# Side-chain chemistry in a minibinder for a primase/polymerase domain

A protein surface that mixes hydrophobic side chains, charges and exposed backbone poses a chemical problem: a binder must displace water from it while compensating the polar groups it covers. Here that surface belongs to a DNA primase/polymerase bifunctional N-terminal domain-containing protein, and its partner is a helical minibinder of 63 residues.

Target sequence: MRSRTAWVRCDGKRPITLAGAPASSTDPGTWSGWSQVRRASAGDGFGTMLGDGLGCWDLDHFDDQGARAFIDRIDEPIIFAERSVSGHGFHIFVRTDEAPGRRTGNIEFYSRHRFIRVTGDQFV

Starting binder: MYADLSAAERYRRRVAILSRLAGRRMSAEEQRLWFEFLLFWRTEEGEEALYRLLEAAEAEEEQ

Here is the predicted structure of the unmutated complex.
């Protein structure tokens, strides 16, 4: 079983390597495994790069009730849902095939080539 | 039936089971749900997602 190596550190919403250099959502050479990222101290946070079966619904300007209603309609298997760092948005990580990103109003969906800052502030 | 549950229902049940596991022994059904989660995301990232869920569950119980 292969470990996923799509984790990075970050400064705010900017992905960086373990050493603090810029990381790229399209250059896996700049990514690391979770064990390395959680032990590292570069930047003020961490996140993950989408792709290889991992996608994310990115909801902006949703309240809890609205986010729950949205989650109720998701067809993809849900891995984890969290509040975004701002407290006014949500990330819903799902298992999905890669496709170009989409946006409709305050709802974005990405399944490749995108950095998502992960908060771990679980939402149910 | 699990096959009849929505993605949201499956997610919420998984979180509920993991919350109970933080506080008590697992039943056979909880072990099955745990194994399904691990099978779905059997990577280092899946293991960490699990630890974060457990940490969040512990924080909720302390409130």
């Amino acid at each position: 079983m292969r470990s996923r190596t799509a984790w990075v550190r970050c400064d705010g919403k900017r992905p960086i390597t373990l050493a603090g250099a810029p990381a790229s959502s399209t250059d896996p050479g700049t990514w690391s495994g979770w064990s390395q990222v959680r032990r590292a101290s570069a930047g003020d946070g961490f996140g993950t790069m989408l792709g290889d079966g991992l996608g994310c619904w990115d909801l902006d300007h949703f309240d809890d009730q609205g986010a729950r209603a949205f989650i109720d309609r998701i067809d993809e298997p849900i891995i984890f849902a969290e509040r975004s760092v701002s407290g006014h948005g949500f990330h819903i990580f799902v298992r999905t095939d890669e496709a170009p990103g989409r946006r409709t109003g305050n709802i974005e969906f990405y399944s490749r080539h995108r950095f998502i800052r992960v908060t771990g502030d679980q939402f149910v | 039936m699990y096959a009849d549950l929505s993605a949201a229902e499956r997610y919420r049940r998984r979180v509920a089971i993991l919350s109970r596991l933080a506080g008590r022994r697992m039943s056979a059904e909880e072990q099955r749900l745990w194994f399904e989660f691990l099978l779905f995301w059997r990577t280092e990232e899946g293991e960490e997602a699990l630890y974060r869920l457990l940490e969040a569950a512990e924080a909720e119980e302390e409130q």

All structures and changes in binding described here are predictions, not measurements. Each mutant is made from, and compared with, the template, meaning the best design so far. Substitutions are always in the binder, and they carry forward only where stated.

## R12D

Binder R12, in helix 1, forms a salt bridge with target D72 and rests against target V124. The predicted outcome of R12D is a large loss of binding. The mutant has no reliable placement on the target, probably because aspartate puts a negative charge near D72, turning attraction into repulsion.

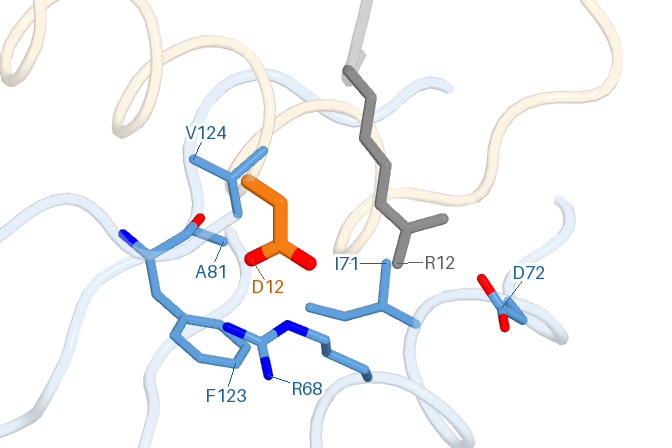
R12D is overlaid on the template's pose near target D72 and V124, with the old side chain gray, the new one orange and target residues blue. These views use one predicted model apiece and draw its polar contacts as dashes; the description keeps to bonds found in a majority of the models.

## R32L

Binder R32, in helix 2, makes no lasting contact with the target. Applied to the template, R32L is predicted to favor binding. Leucine settles against target W34, F46 and G120, suggesting that this aromatic patch prefers hydrocarbon to charge.

The binder also shifts: its E29 pairs with target R38, its F35 meets target I79, and its E36 hydrogen-bonds to the backbone of target R4. This mutant becomes the template.

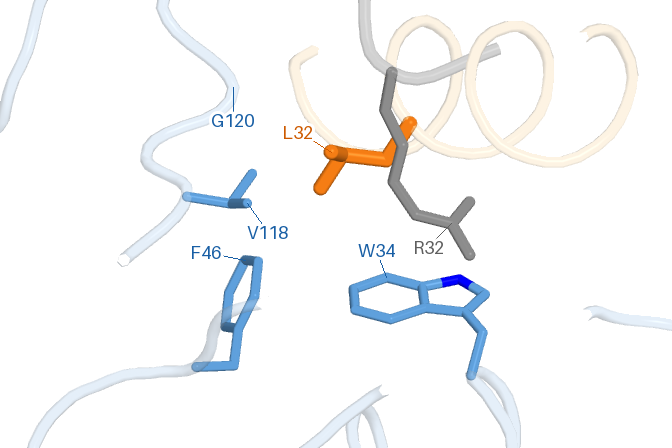
R32L is shown beside target W34, F46 and G120, with the old binder overlaid on the new pose.

## F35L, L39E and E45N

Binder F35 lies against target W7, I79, F80 and F93, and binder L39 against target R4, L54 and I79. Binder E45, in helix 3, has no steady partner. Together, F35L, L39E and E45N decrease the binder's computed affinity.

L35 keeps only target I79, while E39 forms a salt bridge with target R95. Binder W41 and R42 lose their bonds to target R95 and D52, respectively. Lost packing plausibly outweighs the new contacts, although no single substitution can be blamed.

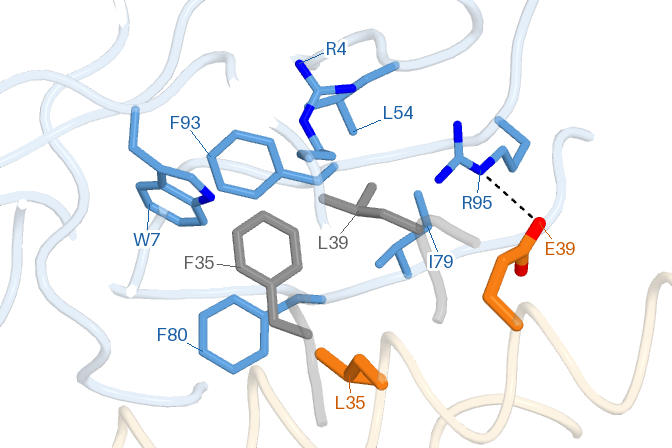
F35L and L39E are shown with target W7, L54, I79, F80, F93 and R95.

## A7G, V15E and L38F

In helix 1, binder A7 touches target I78, and binder V15 touches target Q122 and V124. In helix 2, L38 grazes target I79. With A7G, V15E and L38F, the binder's modelled hold is far weaker, and no dependable complex emerges. Glycine may loosen the helix, glutamate may bury a charge, or phenylalanine may crowd the interface.

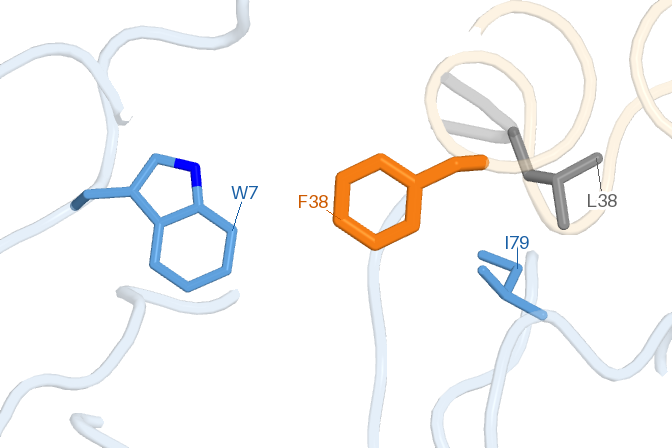
L38F is overlaid on the template's pose beside target W7 and I79.

## E29Y

Binder E29, in helix 2, forms a salt bridge with target R38. The predicted outcome of E29Y is no real change in binding. Tyrosine lies against target W34 and R38, so ring packing may roughly repay the lost charge pair. The template keeps E29.

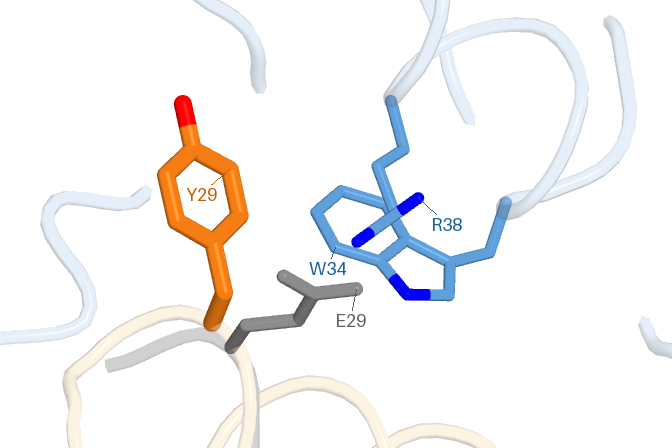
E29Y is shown with target W34 and R38.

## R12E

Binder R12 still pairs with target D72 in this template. Introducing R12E strongly disfavors predicted binding and leaves the binder's position uncertain. Glutamate is longer than aspartate yet also fares badly, which points to charge rather than reach as the problem.

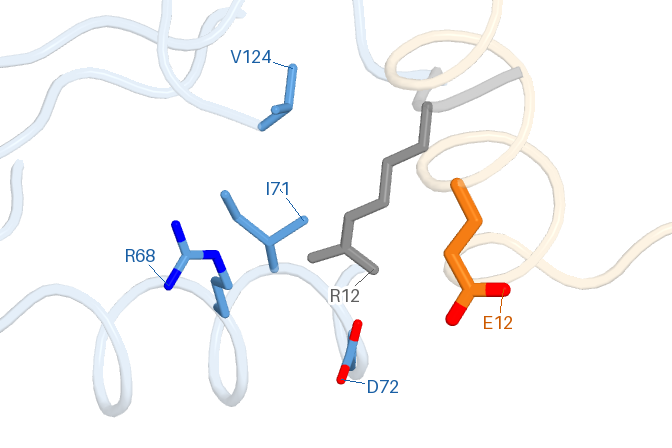
R12E is overlaid on the template's pose near target R68, I71, D72 and V124.

## L33D

Binder L33, in helix 2, only brushes target W34. The L33D substitution increases the binder's expected affinity. Aspartate accepts a hydrogen bond from target W34 and forms a salt bridge with target R38, apparently putting an underused position to work.

Binder A28, Q31 and L32 also gain contacts with target G120, Q122 and F80, respectively, while binder F40 leaves target R2. L33D joins R32L in the template.

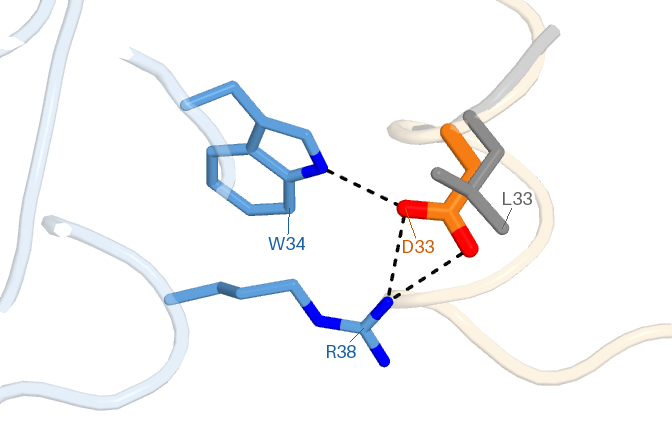
L33D is shown with target W34 and R38.

## Y11I, E36D and F40G

Binder Y11, in helix 1, covers target I78 through A81 and V124, and hydrogen-bonds to the backbone of target A81 and F123. In helix 2, E36 touches target W34, hydrogen-bonds to target W7, and engages both the charge and backbone of target R4. Binder F40 rests on target M1. In the mutant combining Y11I, E36D and F40G, the predicted hold is stronger.

I11 retains target I78, F80 and V124, D36 retains target W7 and W34, and G40 scarcely reaches the target. These reduced contacts do not explain the gain, and none of the substitutions can be credited alone. All three enter the template.

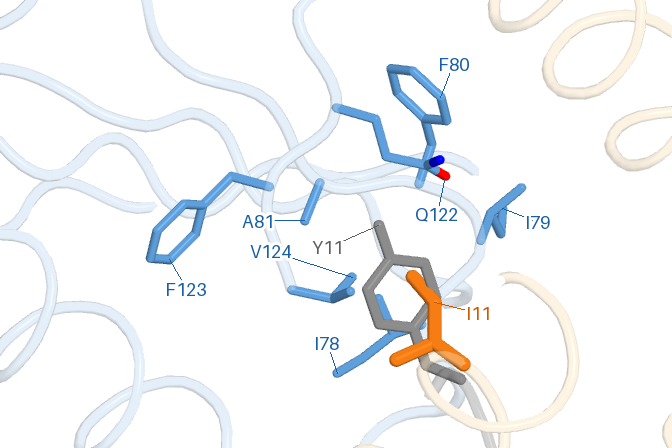
Y11I is shown with target I78, F80, A81, F123 and V124.

## F35A

Binder F35, in helix 2, sits among target W7, I79, F80 and F93. The computed outcome of F35A is a large loss of binding, with no well-defined complex. A methyl group presumably cannot span the hydrophobic surface that the ring covers.

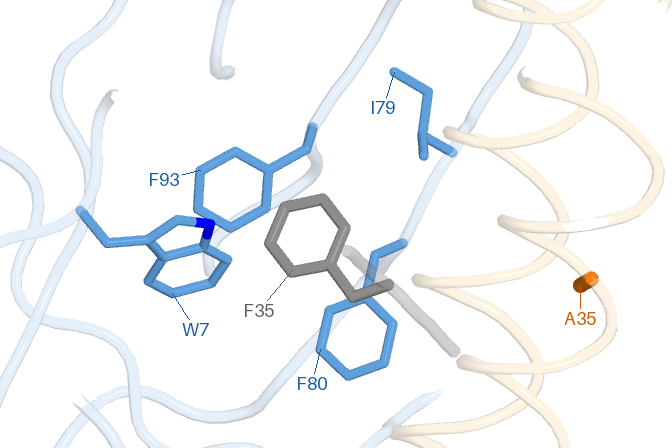
F35A is overlaid on the template's pose among target W7, I79, F80 and F93.

## F35Y

F35Y adds a hydroxyl to the same binder ring, which contacts target W7, I79, F80 and F93. Applied to the template, it is predicted to disfavor binding sharply. No trustworthy arrangement results. The site may lack either room or a hydrogen-bond partner for the hydroxyl.

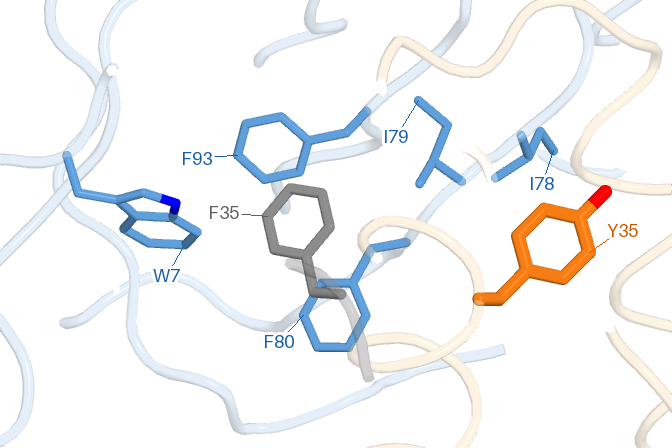
F35Y is overlaid on the template's pose near target W7, I79, F80 and F93.

## F37L

Binder F37, in helix 2, leans on target M1. The F37L substitution does not appreciably alter modelled affinity. Leucine touches the same methionine, so this contact seems not to need an aromatic ring. The template keeps F37.

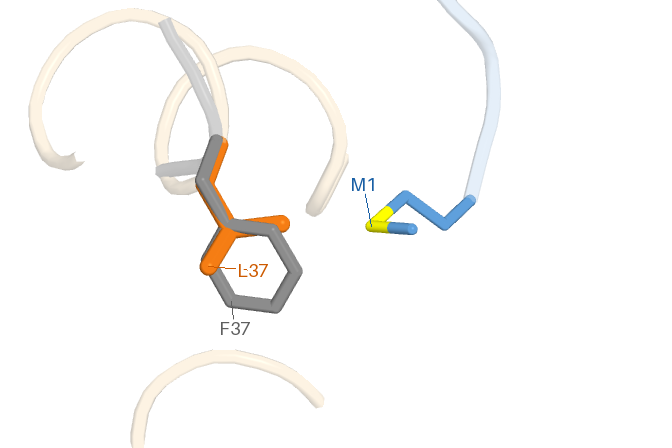
F37L is shown beside target M1.

## L39D

Binder L39, in helix 2, fits against target R4, L54 and I79. In the L39D mutant, the predicted hold is far weaker, and the binder cannot be placed with confidence. Burying a carboxylate beside hydrophobic residues is probably costly. Glutamate reaches target R95 in the earlier combination, an escape that the shorter aspartate may lack.

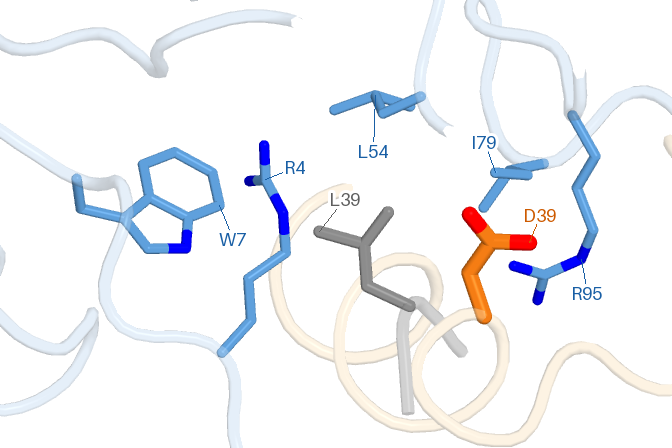
L39D is overlaid on the template's pose near target R4, L54, I79 and R95.

## D36K

Binder D36 hydrogen-bonds to target W7 and touches target W34. The expected outcome of D36K is a large loss of binding, without a settled pose. Unlike glutamate and aspartate, lysine cannot accept tryptophan's hydrogen bond, and nearby target R4 may repel it.

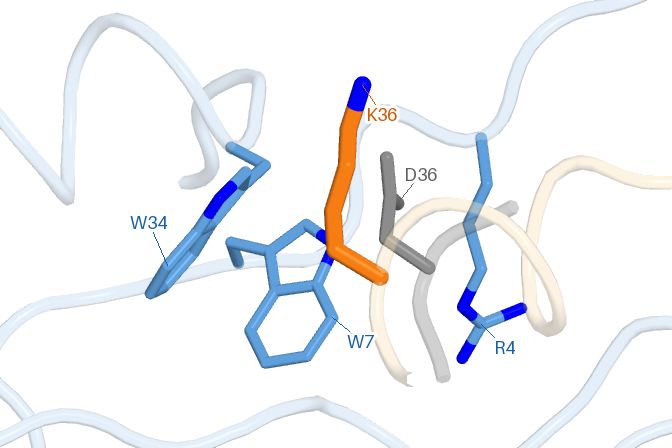
D36K is shown with target R4, W7 and W34.

## F35I

F35I places an aliphatic side chain where binder F35 meets target W7, I79, F80 and F93. In the template, it strongly disfavors computed binding and yields no reliable complex. Hydrophobicity alone seems insufficient. Isoleucine branches close to the backbone and may fit worse than a flat ring, or even than leucine, which keeps some contact in the earlier combination.

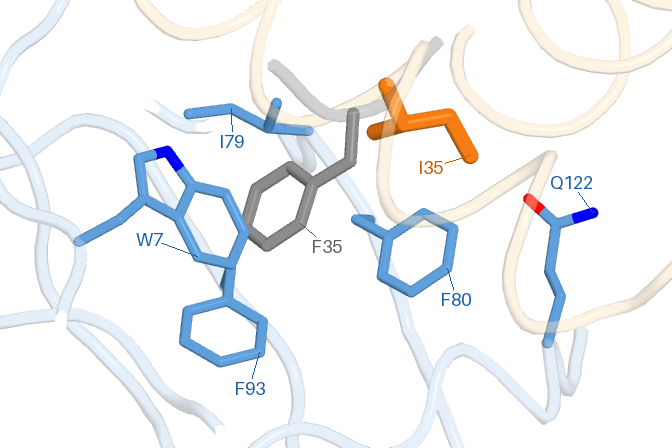
F35I is overlaid on the template's pose among target W7, I79, F80 and F93.

## A8L

Binder A8, in helix 1, sits against target I71. The A8L substitution greatly decreases predicted affinity.

Leucine itself reaches more of the target, touching R68, I71 and V124. However, binder I11 loses target F80 and V124, while binder R12 loses its salt bridge with target D72 and approaches the like charge of target R68. The added bulk appears to displace its neighbors, so an enlarged side chain is best judged across the whole interface.

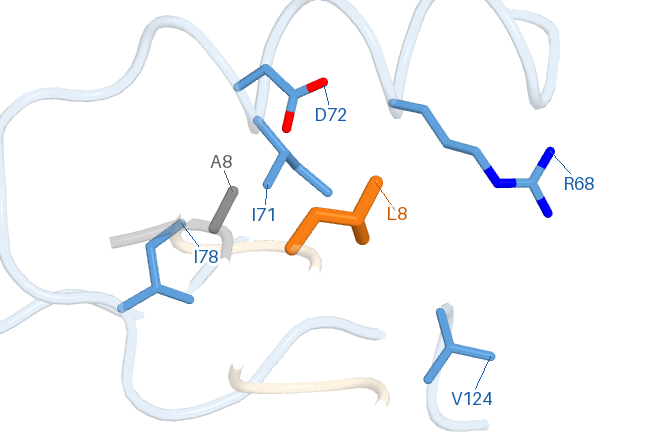
A8L is shown with target R68, I71, D72 and V124.

## A7E, I11G and A28L

Binder A7 touches target I78, binder I11 touches target I78, F80 and V124, and binder A28, in helix 2, lies against target G120. With A7E, I11G and A28L, the modelled hold is far weaker and the bound arrangement unresolved. Possible causes, inseparable here, are charge beside a hydrophobic residue, lost packing and crowding against the target backbone.

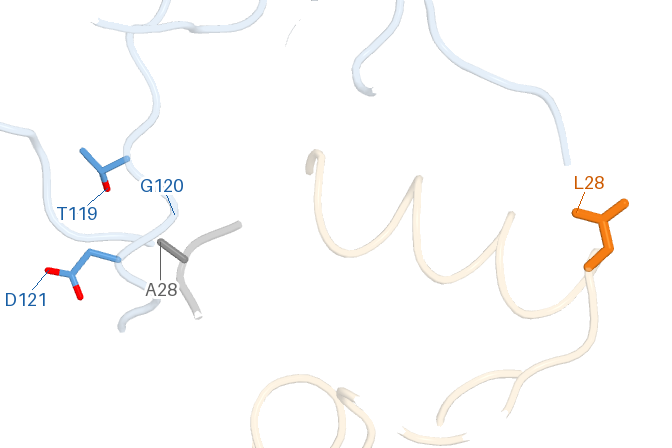
A28L is overlaid on the template's pose beside target T119, G120 and D121.

## F37Y, R42E and E47W

Binder F37 contacts target M1. Binder loop residue R42 pairs with target D52 while lying against the like-charged target R2, and E47, in helix 3, pairs with target R95. The predicted outcome of F37Y, R42E and E47W is a large loss of binding. No convincing pose remains. Removing the salt bridges is a plausible cause, though the individual effects are unknown.

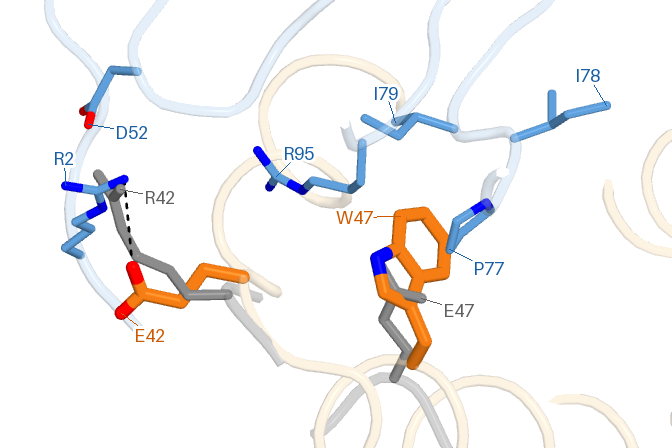
R42E and E47W are shown with target R2, D52 and R95.

## E29D

Binder E29 lies against target R38 and pairs with its charge. Applied to the template, E29D is essentially binding-neutral in the prediction. The shorter acid only skims target W34 and R38, suggesting, as tyrosine does, that this salt bridge is dispensable. The template is unchanged.

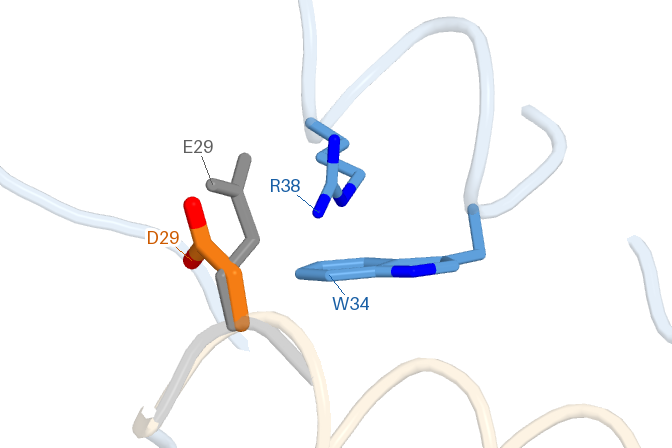
E29D is shown with target W34 and R38.

## The design with Y11I, R32L, L33D, E36D and F40G

The best design overall carries these five substitutions. Its predicted binding is far better than that of the starting binder, and its interface is modelled with confidence.

Final binder: MYADLSAAERIRRRVAILSRLAGRRMSAEEQLDWFDFLLGWRTEEGEEALYRLLEAAEAEEEQ

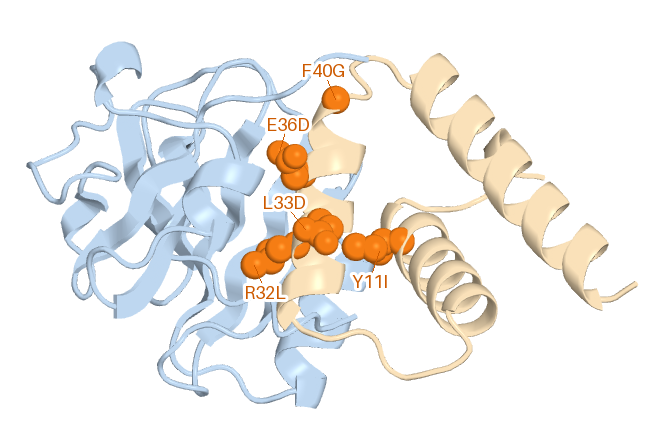
The final complex shows the target in pale blue, the binder in pale orange and the side chains that differ from the start as orange spheres.

## What this target wants from a binder

The predictions favor a hydrophobic center on binder helix 2: leucine at 32 against target W34 and F46, phenylalanine at 35 among target W7, I79, F80 and F93, and leucine at 39 beside target L54 and I79. Alongside it, they favor acids at binder positions 33 and 36, which accept hydrogen bonds from the target's tryptophans.

On helix 1, they favor arginine at 12 facing target D72 and a small residue at 8, with isoleucine accommodated at 11. Binder R42 and E47 seem worth keeping, although the evidence comes only from a combined mutant. Binder positions 29 and 37 tolerate the alternatives tested singly.

The predictions argue against acids at binder position 12, aspartate at 39, lysine at 36 and bulk at 8. They also discourage replacing binder F35, even with a residue as similar as tyrosine.